Substitutions in a minibinder against a Kunitz domain-containing protein

The target is a BPTI/Kunitz inhibitor domain-containing protein from Rhabditomorpha.

Target sequence: MDGPAFTCPLPEGSGSQMIYRNKSQITFCKTESNDVCPIDYECIQALSPPYDENTPDGVCCPTRETSCAMPIADHKNDGGRLRRWGFNGHRCVAFSWNPERPSTANNFKTKLHCEYSCINDLGFL

Starting minibinder: HLRHYTRAELEEIHRRYMEPPNYLGFVIVVVKSGNPEVGEIALEFLRDSLAAARAALAADPGDDDARDRVDDLETAIDFVRRFIAAQ

Computed backbone of the complex, before any changes:
Amino acid sequence: MDGPAFTCPLPEGSGSQMIYRNKSQITFCKTESNDVCPIDYECIQALSPPYDENTPDGVCCPTRETSCAMPIADHKNDGGRLRRWGFNGHRCVAFSWNPERPSTANNFKTKLHCEYSCINDLGFL
Amino acid sequence: HLRHYTRAELEEIHRRYMEPPNYLGFVIVVVKSGNPEVGEIALEFLRDSLAAARAALAADPGDDDARDRVDDLETAIDFVRRFIAAQ
């Protein structure tokens, strides 16, 4: 039970939905090489990566640019109770999110996080 | 190149970016300074703004604008902390 915790950073709280799967299987990756993820994906390290250099330490998640371009999954009429922010191609807008429903990575916990990610990337985060 | 701001200069910059709130603009100034000491001073001002936003939210828990300000200020503080740690 002590394996690495694999999740994508977005949406926070439901990032496992965004993990790339090839034929229903997760494509594990090594963050050092970052050469097995498909286009529009990048290798994101697990929260508790393994010690063993022969064991993959990450999963493929949508890139920042891809996340900002995904549709906003607005659950206003489908049990959405959480206030989240997404980029609509022009600005970051609030929407209602239900984490138990299908989601996209265009889903930020705060407006500032959305603006930082989709409008002005500062590079160090 | 590190940009040196006096405390008074940074306080005036912070004030301008809070009226109306533009937290992204303020964080950009701090990060572009390349200077962790600027970051440390900026944290003091952001924490003061956060305390004020939390008080507004406590006075009116249904105030979505106050809630958004609290959320953004917590995020801004996290970004500045990460900037400082990256130096």

All structures and binding outcomes here are computed predictions, with no affinity measurements behind them.

1. What happens when Ile28, in the binder's second helix, changes to Ser? The mutant is predicted to strengthen binding and becomes the working design. Isoleucine lies against the target's Asn120, whereas serine only grazes Asn120 and Leu122, and the binder's Leu24 now reaches Asn120. A small polar side chain may suit this polar neighbor better while leaving room for Leu24.

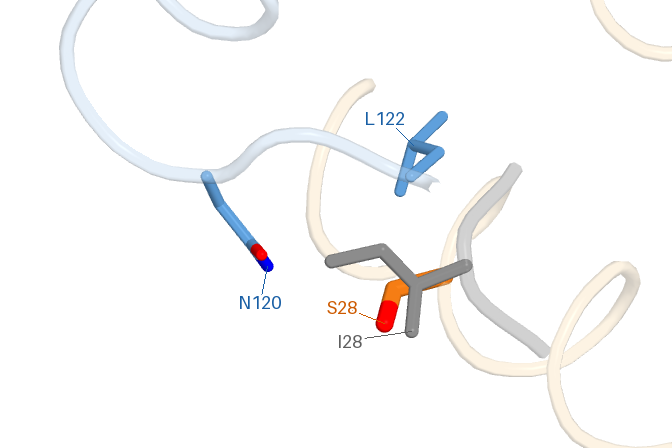
Ile28 to Ser beside target Asn120 and Leu122, with the old side chain gray, the new one orange and target residues blue. Dashes in these pictures mark polar contacts in a single prediction; some don't hold up in repeat predictions, and the text doesn't count them.

2. How do Asp64 to Leu and Asp71 to Asn, both in the binder's fourth helix, fare together? They are predicted to weaken binding greatly and are dropped. Leu64 brushes the target's Arg83, Asn71 touches target Thr110 just as aspartate does, and the binder's Leu24 loses target Leu122. Removing two negative charges could matter, but these small contact changes do not explain so large a loss.

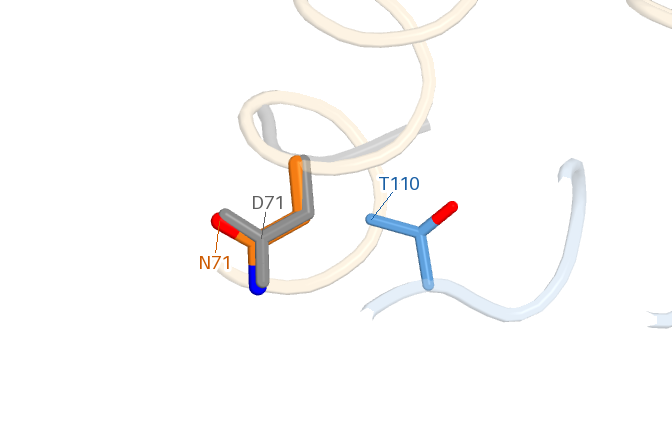
Asp71 to Asn beside target Thr110.

3. What if Asp64 to Leu is paired with Asp60 to Asn, in a binder loop? This pair is predicted to strengthen binding, and both substitutions enter the working design. Position 60 has no steady target contact either way, while Leu64 gains one with the target's Arg83, perhaps along its hydrocarbon stem. Neither substitution can take sole credit, but the tolerance of Leu64 casts suspicion on Asn71 in the previous mutant.

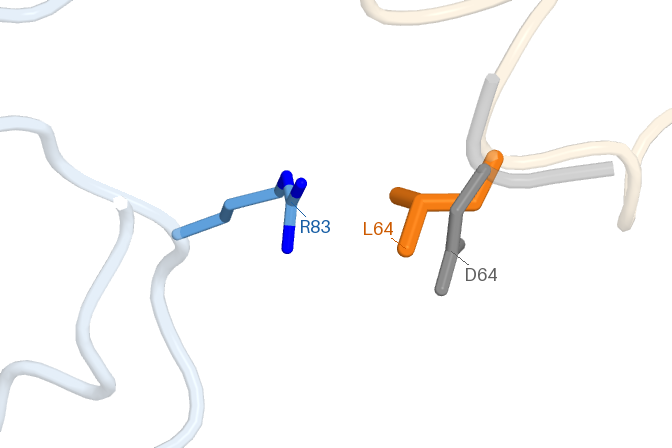
Asp64 to Leu beside target Arg83.

4. What does Leu24 to Asn do in the binder's second helix? It is predicted to weaken binding, so leucine stays. Leucine rests against the target's Leu112, Glu115 and Asn120. Asparagine gives up the first two, touches target Tyr116, and makes a backbone hydrogen bond with it and another hydrogen bond with Asn120. The binder's Ser28 also bonds to Asn120. These polar gains apparently cannot repay the lost hydrophobic packing.

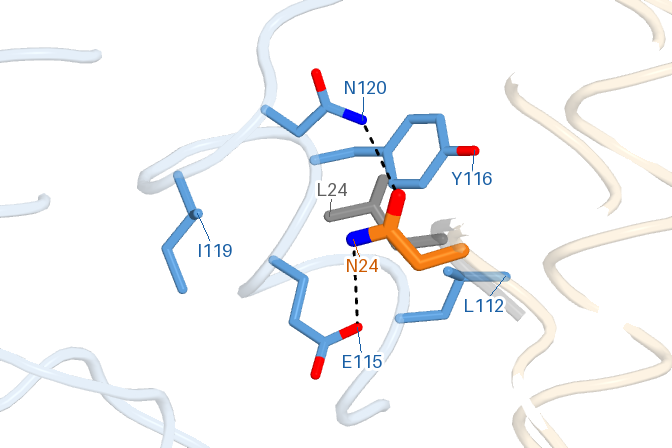
Leu24 to Asn among target Leu112, Glu115, Tyr116, Ile119 and Asn120.

5. Does Lys32 to Arg, farther along that helix, make a difference? Predicted binding is about the same, and lysine is retained. Lysine has no steady target contact, and arginine only skims the target's Asn120 and Leu122. Exchanging one positive side chain for another at the rim seems to matter little.

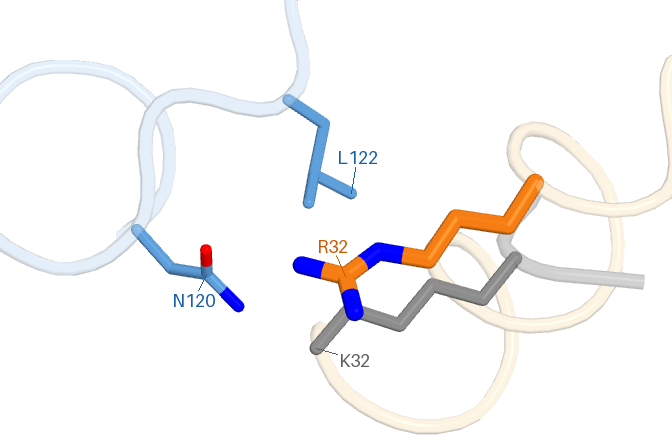
Lys32 to Arg near target Asn120 and Leu122.

6. What follows from Asp68 to Met in the binder's fourth helix? The substitution is predicted to weaken binding severely and is discarded. Aspartate forms a salt bridge with the target's Arg83, which uncharged methionine cannot do. The mutant has no reliably modelled placement on the target, suggesting that this charge pair helps anchor the binder.

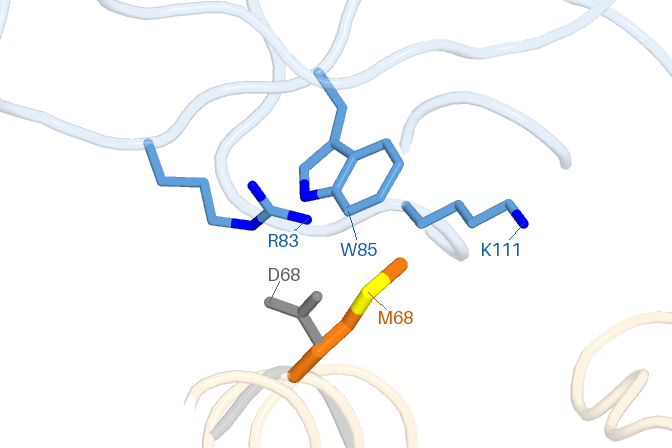
Asp68 to Met, overlaid on the working design's pose, with target Arg83, Trp85 and Lys111.

7. What about two binder loop substitutions, Pro21 to Gly and Asp63 to Ser? They leave predicted binding essentially unchanged and are not kept. Neither position touches the target steadily, before or after. Elsewhere, the binder's Val27 meets target Tyr116 and its Ser28 hydrogen-bonds to target Asn120, without evident benefit.

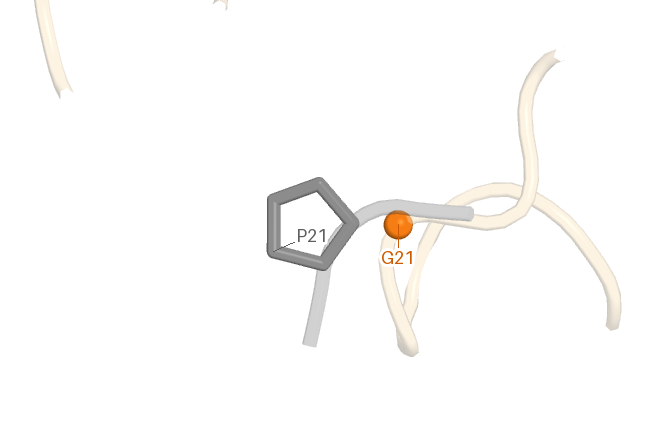
Pro21 to Gly, with no target residue close enough to draw.

8. How does the binder respond to Asp72 to Gly in its fourth helix? This is predicted to weaken binding, and aspartate remains. Aspartate hydrogen-bonds to the backbone of the target's Lys111 and Leu112 and nestles against Leu112. Glycine loses those bonds and scarcely reaches Leu112, which also loses the binder's Tyr23. The carboxylate probably caps the start of the target helix, where backbone NH groups need partners.

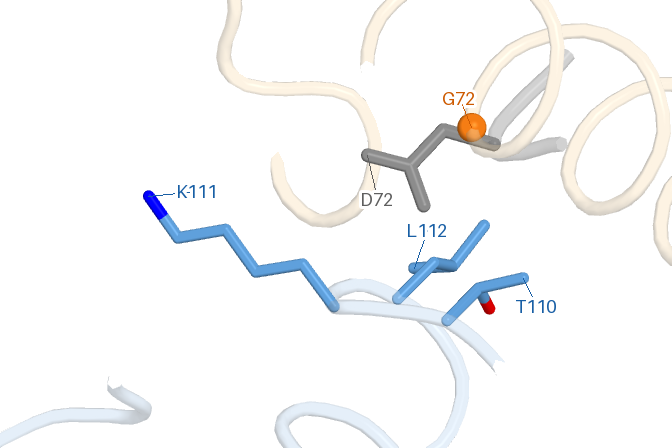
Asp72 to Gly beside target Thr110, Lys111 and Leu112.

9. What comes of combining Val27 to Ala in the binder's second helix with Ala76 to Val in its fourth? The mutant is predicted to weaken binding sharply and is set aside. In the working design, Val27 lightly touches target Leu122 and Ala76 lightly touches target Leu112. The mutant cannot be placed with confidence. Ala27 might leave a gap, or branched Val76 might crowd Leu112, but their effects cannot be separated.

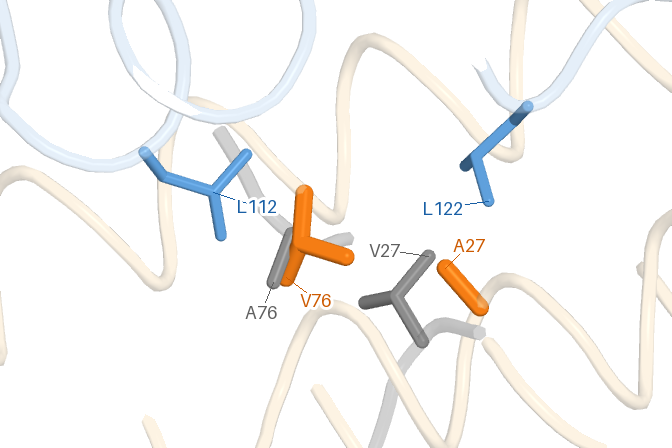
Val27 to Ala and Ala76 to Val with target Leu112 and Leu122.

10. What is the effect of Leu24 to Gln in the binder? It is predicted to weaken binding greatly, so leucine stays again. Glutamine touches the target's Tyr116 and Asn120 and makes a backbone hydrogen bond with Tyr116, but loses Leu112 and Glu115. The binder's Val27 and Ser28 also engage Tyr116, the serine through hydrogen bonds. Both amides tried here lose Leu112, pointing to a need for hydrophobic packing, though the contacts do not show why glutamine fares worse.

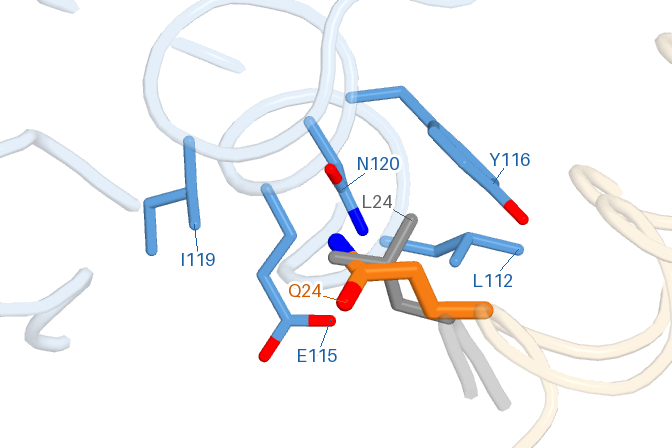
Leu24 to Gln among target Leu112, Glu115, Tyr116, Ile119 and Asn120.

11. How does Val31 to Arg fare in the binder's second helix? The substitution is predicted to weaken binding and is rejected. Valine sits against the target's Leu122 and Phe124, whereas arginine makes only glancing contact with Tyr116 and Phe124. The binder's Phe79 and Arg82 also lose target Leu125. A long, charged side chain seems to unsettle this hydrophobic patch.

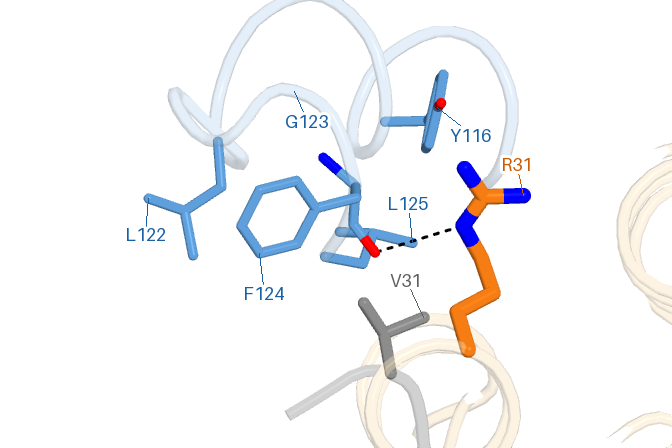
Val31 to Arg near target Tyr116, Leu122, Gly123, Phe124 and Leu125.

12. What if the binder's Asp72 changes to His? This is predicted to weaken binding drastically and is not adopted. No dependable bound arrangement emerges. The bulkier, mostly neutral ring probably cannot reproduce aspartate's close fit to the backbone of target Lys111 and Leu112.

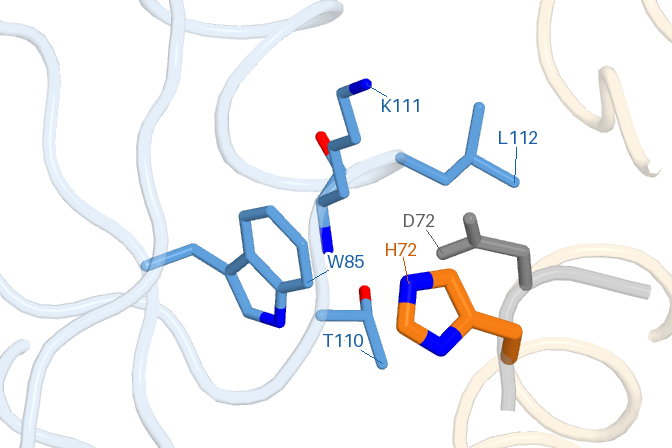
Asp72 to His with target Trp85, Thr110, Lys111 and Leu112.

13. Does Leu64 to Met matter in the binder's fourth helix? Predicted binding barely moves, and the working design keeps leucine. Both side chains lie against the target's Arg83, so this contact appears to accept either nonpolar shape.

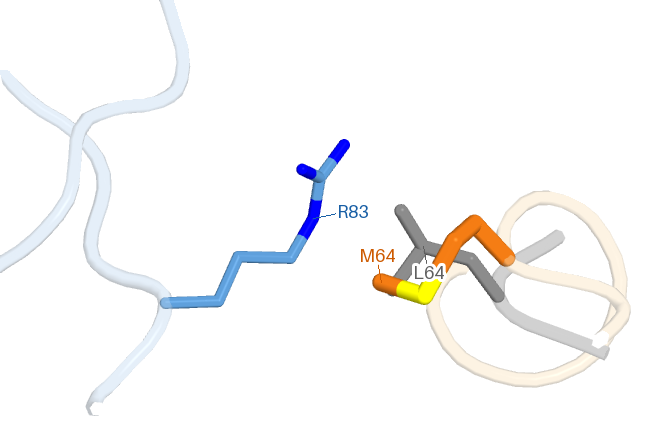
Leu64 to Met beside target Arg83.

14. What does Phe79 to Leu do later in that helix? It is predicted to strengthen binding and joins the working design. Leucine keeps phenylalanine's contacts with the target's Leu112, Tyr116 and Leu125 and adds Leu122. A smaller, more flexible hydrophobic side chain may settle into this cluster better than a rigid ring.

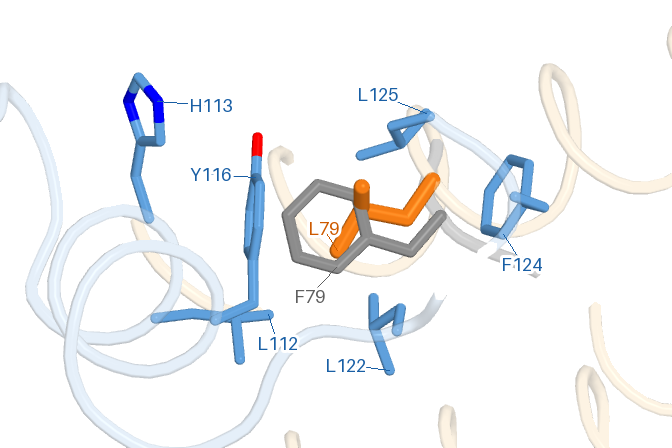
Phe79 to Leu among target Leu112, His113, Tyr116, Leu122, Phe124 and Leu125.

15. What happens with Asp72 to Glu, which keeps the binder's charge? The mutant is predicted to weaken binding, so aspartate stays. Glutamate preserves both backbone hydrogen bonds but leans on target Thr110 and Lys111 instead of Leu112. The binder's Leu24 loses target Tyr116 and Asn120, and target Leu122 trades binder Val27 for Val31. The extra methylene probably shifts the binder, so length seems to matter as well as charge.

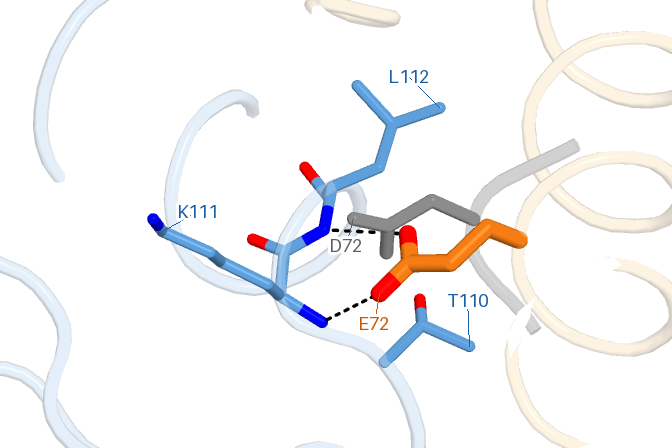
Asp72 to Glu beside target Thr110, Lys111 and Leu112.

16. How does Asp68 to Ser affect the binder? It is predicted to weaken binding greatly and is left out. Aspartate pairs with the target's Arg83 and rests on Trp85, while serine hardly reaches either. The binder's Val27 also loses target Leu122. With both a large nonpolar and a small polar replacement faring badly, the lost salt bridge is the likeliest common cause.

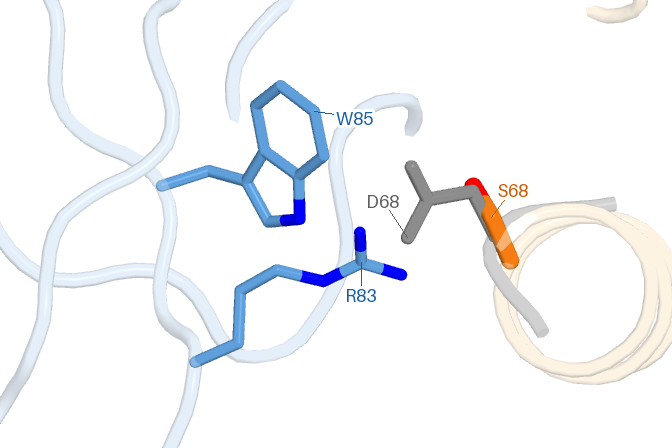
Asp68 to Ser beside target Arg83 and Trp85.

17. What results from Asp71 to Pro together with Leu79 to Phe, both in the binder's fourth helix? The pair is predicted to weaken binding severely, and neither is kept. The mutant has no trustworthy placement, so the fate of Asp71's contact with target Thr110 is unknown. Restoring phenylalanine undoes a predicted gain, but earlier designs accommodate it. Proline, which tends to disrupt helices, is therefore the stronger suspect, though it is not tested alone.

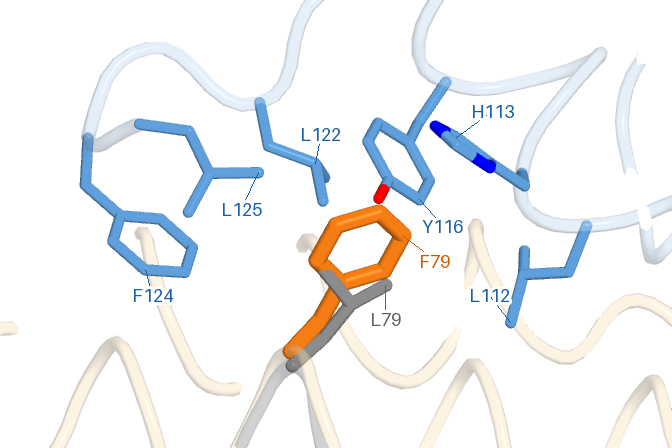
Leu79 to Phe, overlaid on the working design's pose, with target Leu112, His113, Tyr116, Leu122, Phe124 and Leu125.

The best design overall is mutant 14, carrying Ile28 to Ser, Asp60 to Asn, Asp64 to Leu and Phe79 to Leu. It is predicted to bind far more strongly than the starting design, with a confidently modelled interface.

Final minibinder: HLRHYTRAELEEIHRRYMEPPNYLGFVSVVVKSGNPEVGEIALEFLRDSLAAARAALAANPGDLDARDRVDDLETAIDLVRRFIAAQ

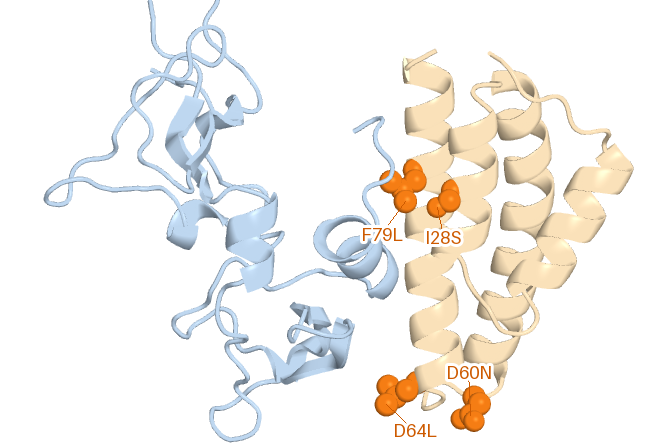
The final complex, with the target pale blue, the binder pale orange and side chains that differ from the start as orange spheres.

The predictions favor two aspartates on the binder's fourth helix: Asp68 to pair with target Arg83, and Asp72 to meet the backbone of target Lys111 and Leu112. They also favor compact hydrophobic side chains, namely binder Leu24, Val31 and Leu79, over the target surface formed by Leu112, Tyr116, Leu122, Phe124 and Leu125. Serine is preferred to isoleucine at binder position 28, and position 64 accepts leucine or methionine.

The binder's Tyr23 contacts target Leu112, its Thr75 hydrogen-bonds to target Thr110, and its Arg82 and Phe83 cover target Phe124, but none of these is varied. Binder Val27, Asp71 and Ala76 change only in paired substitutions, so keeping them is a precaution. The predictions argue against removing the charge at binder position 68, altering the length or charge at 72, putting polar amides at 24 or arginine at 31, and probably introducing proline into the fourth helix.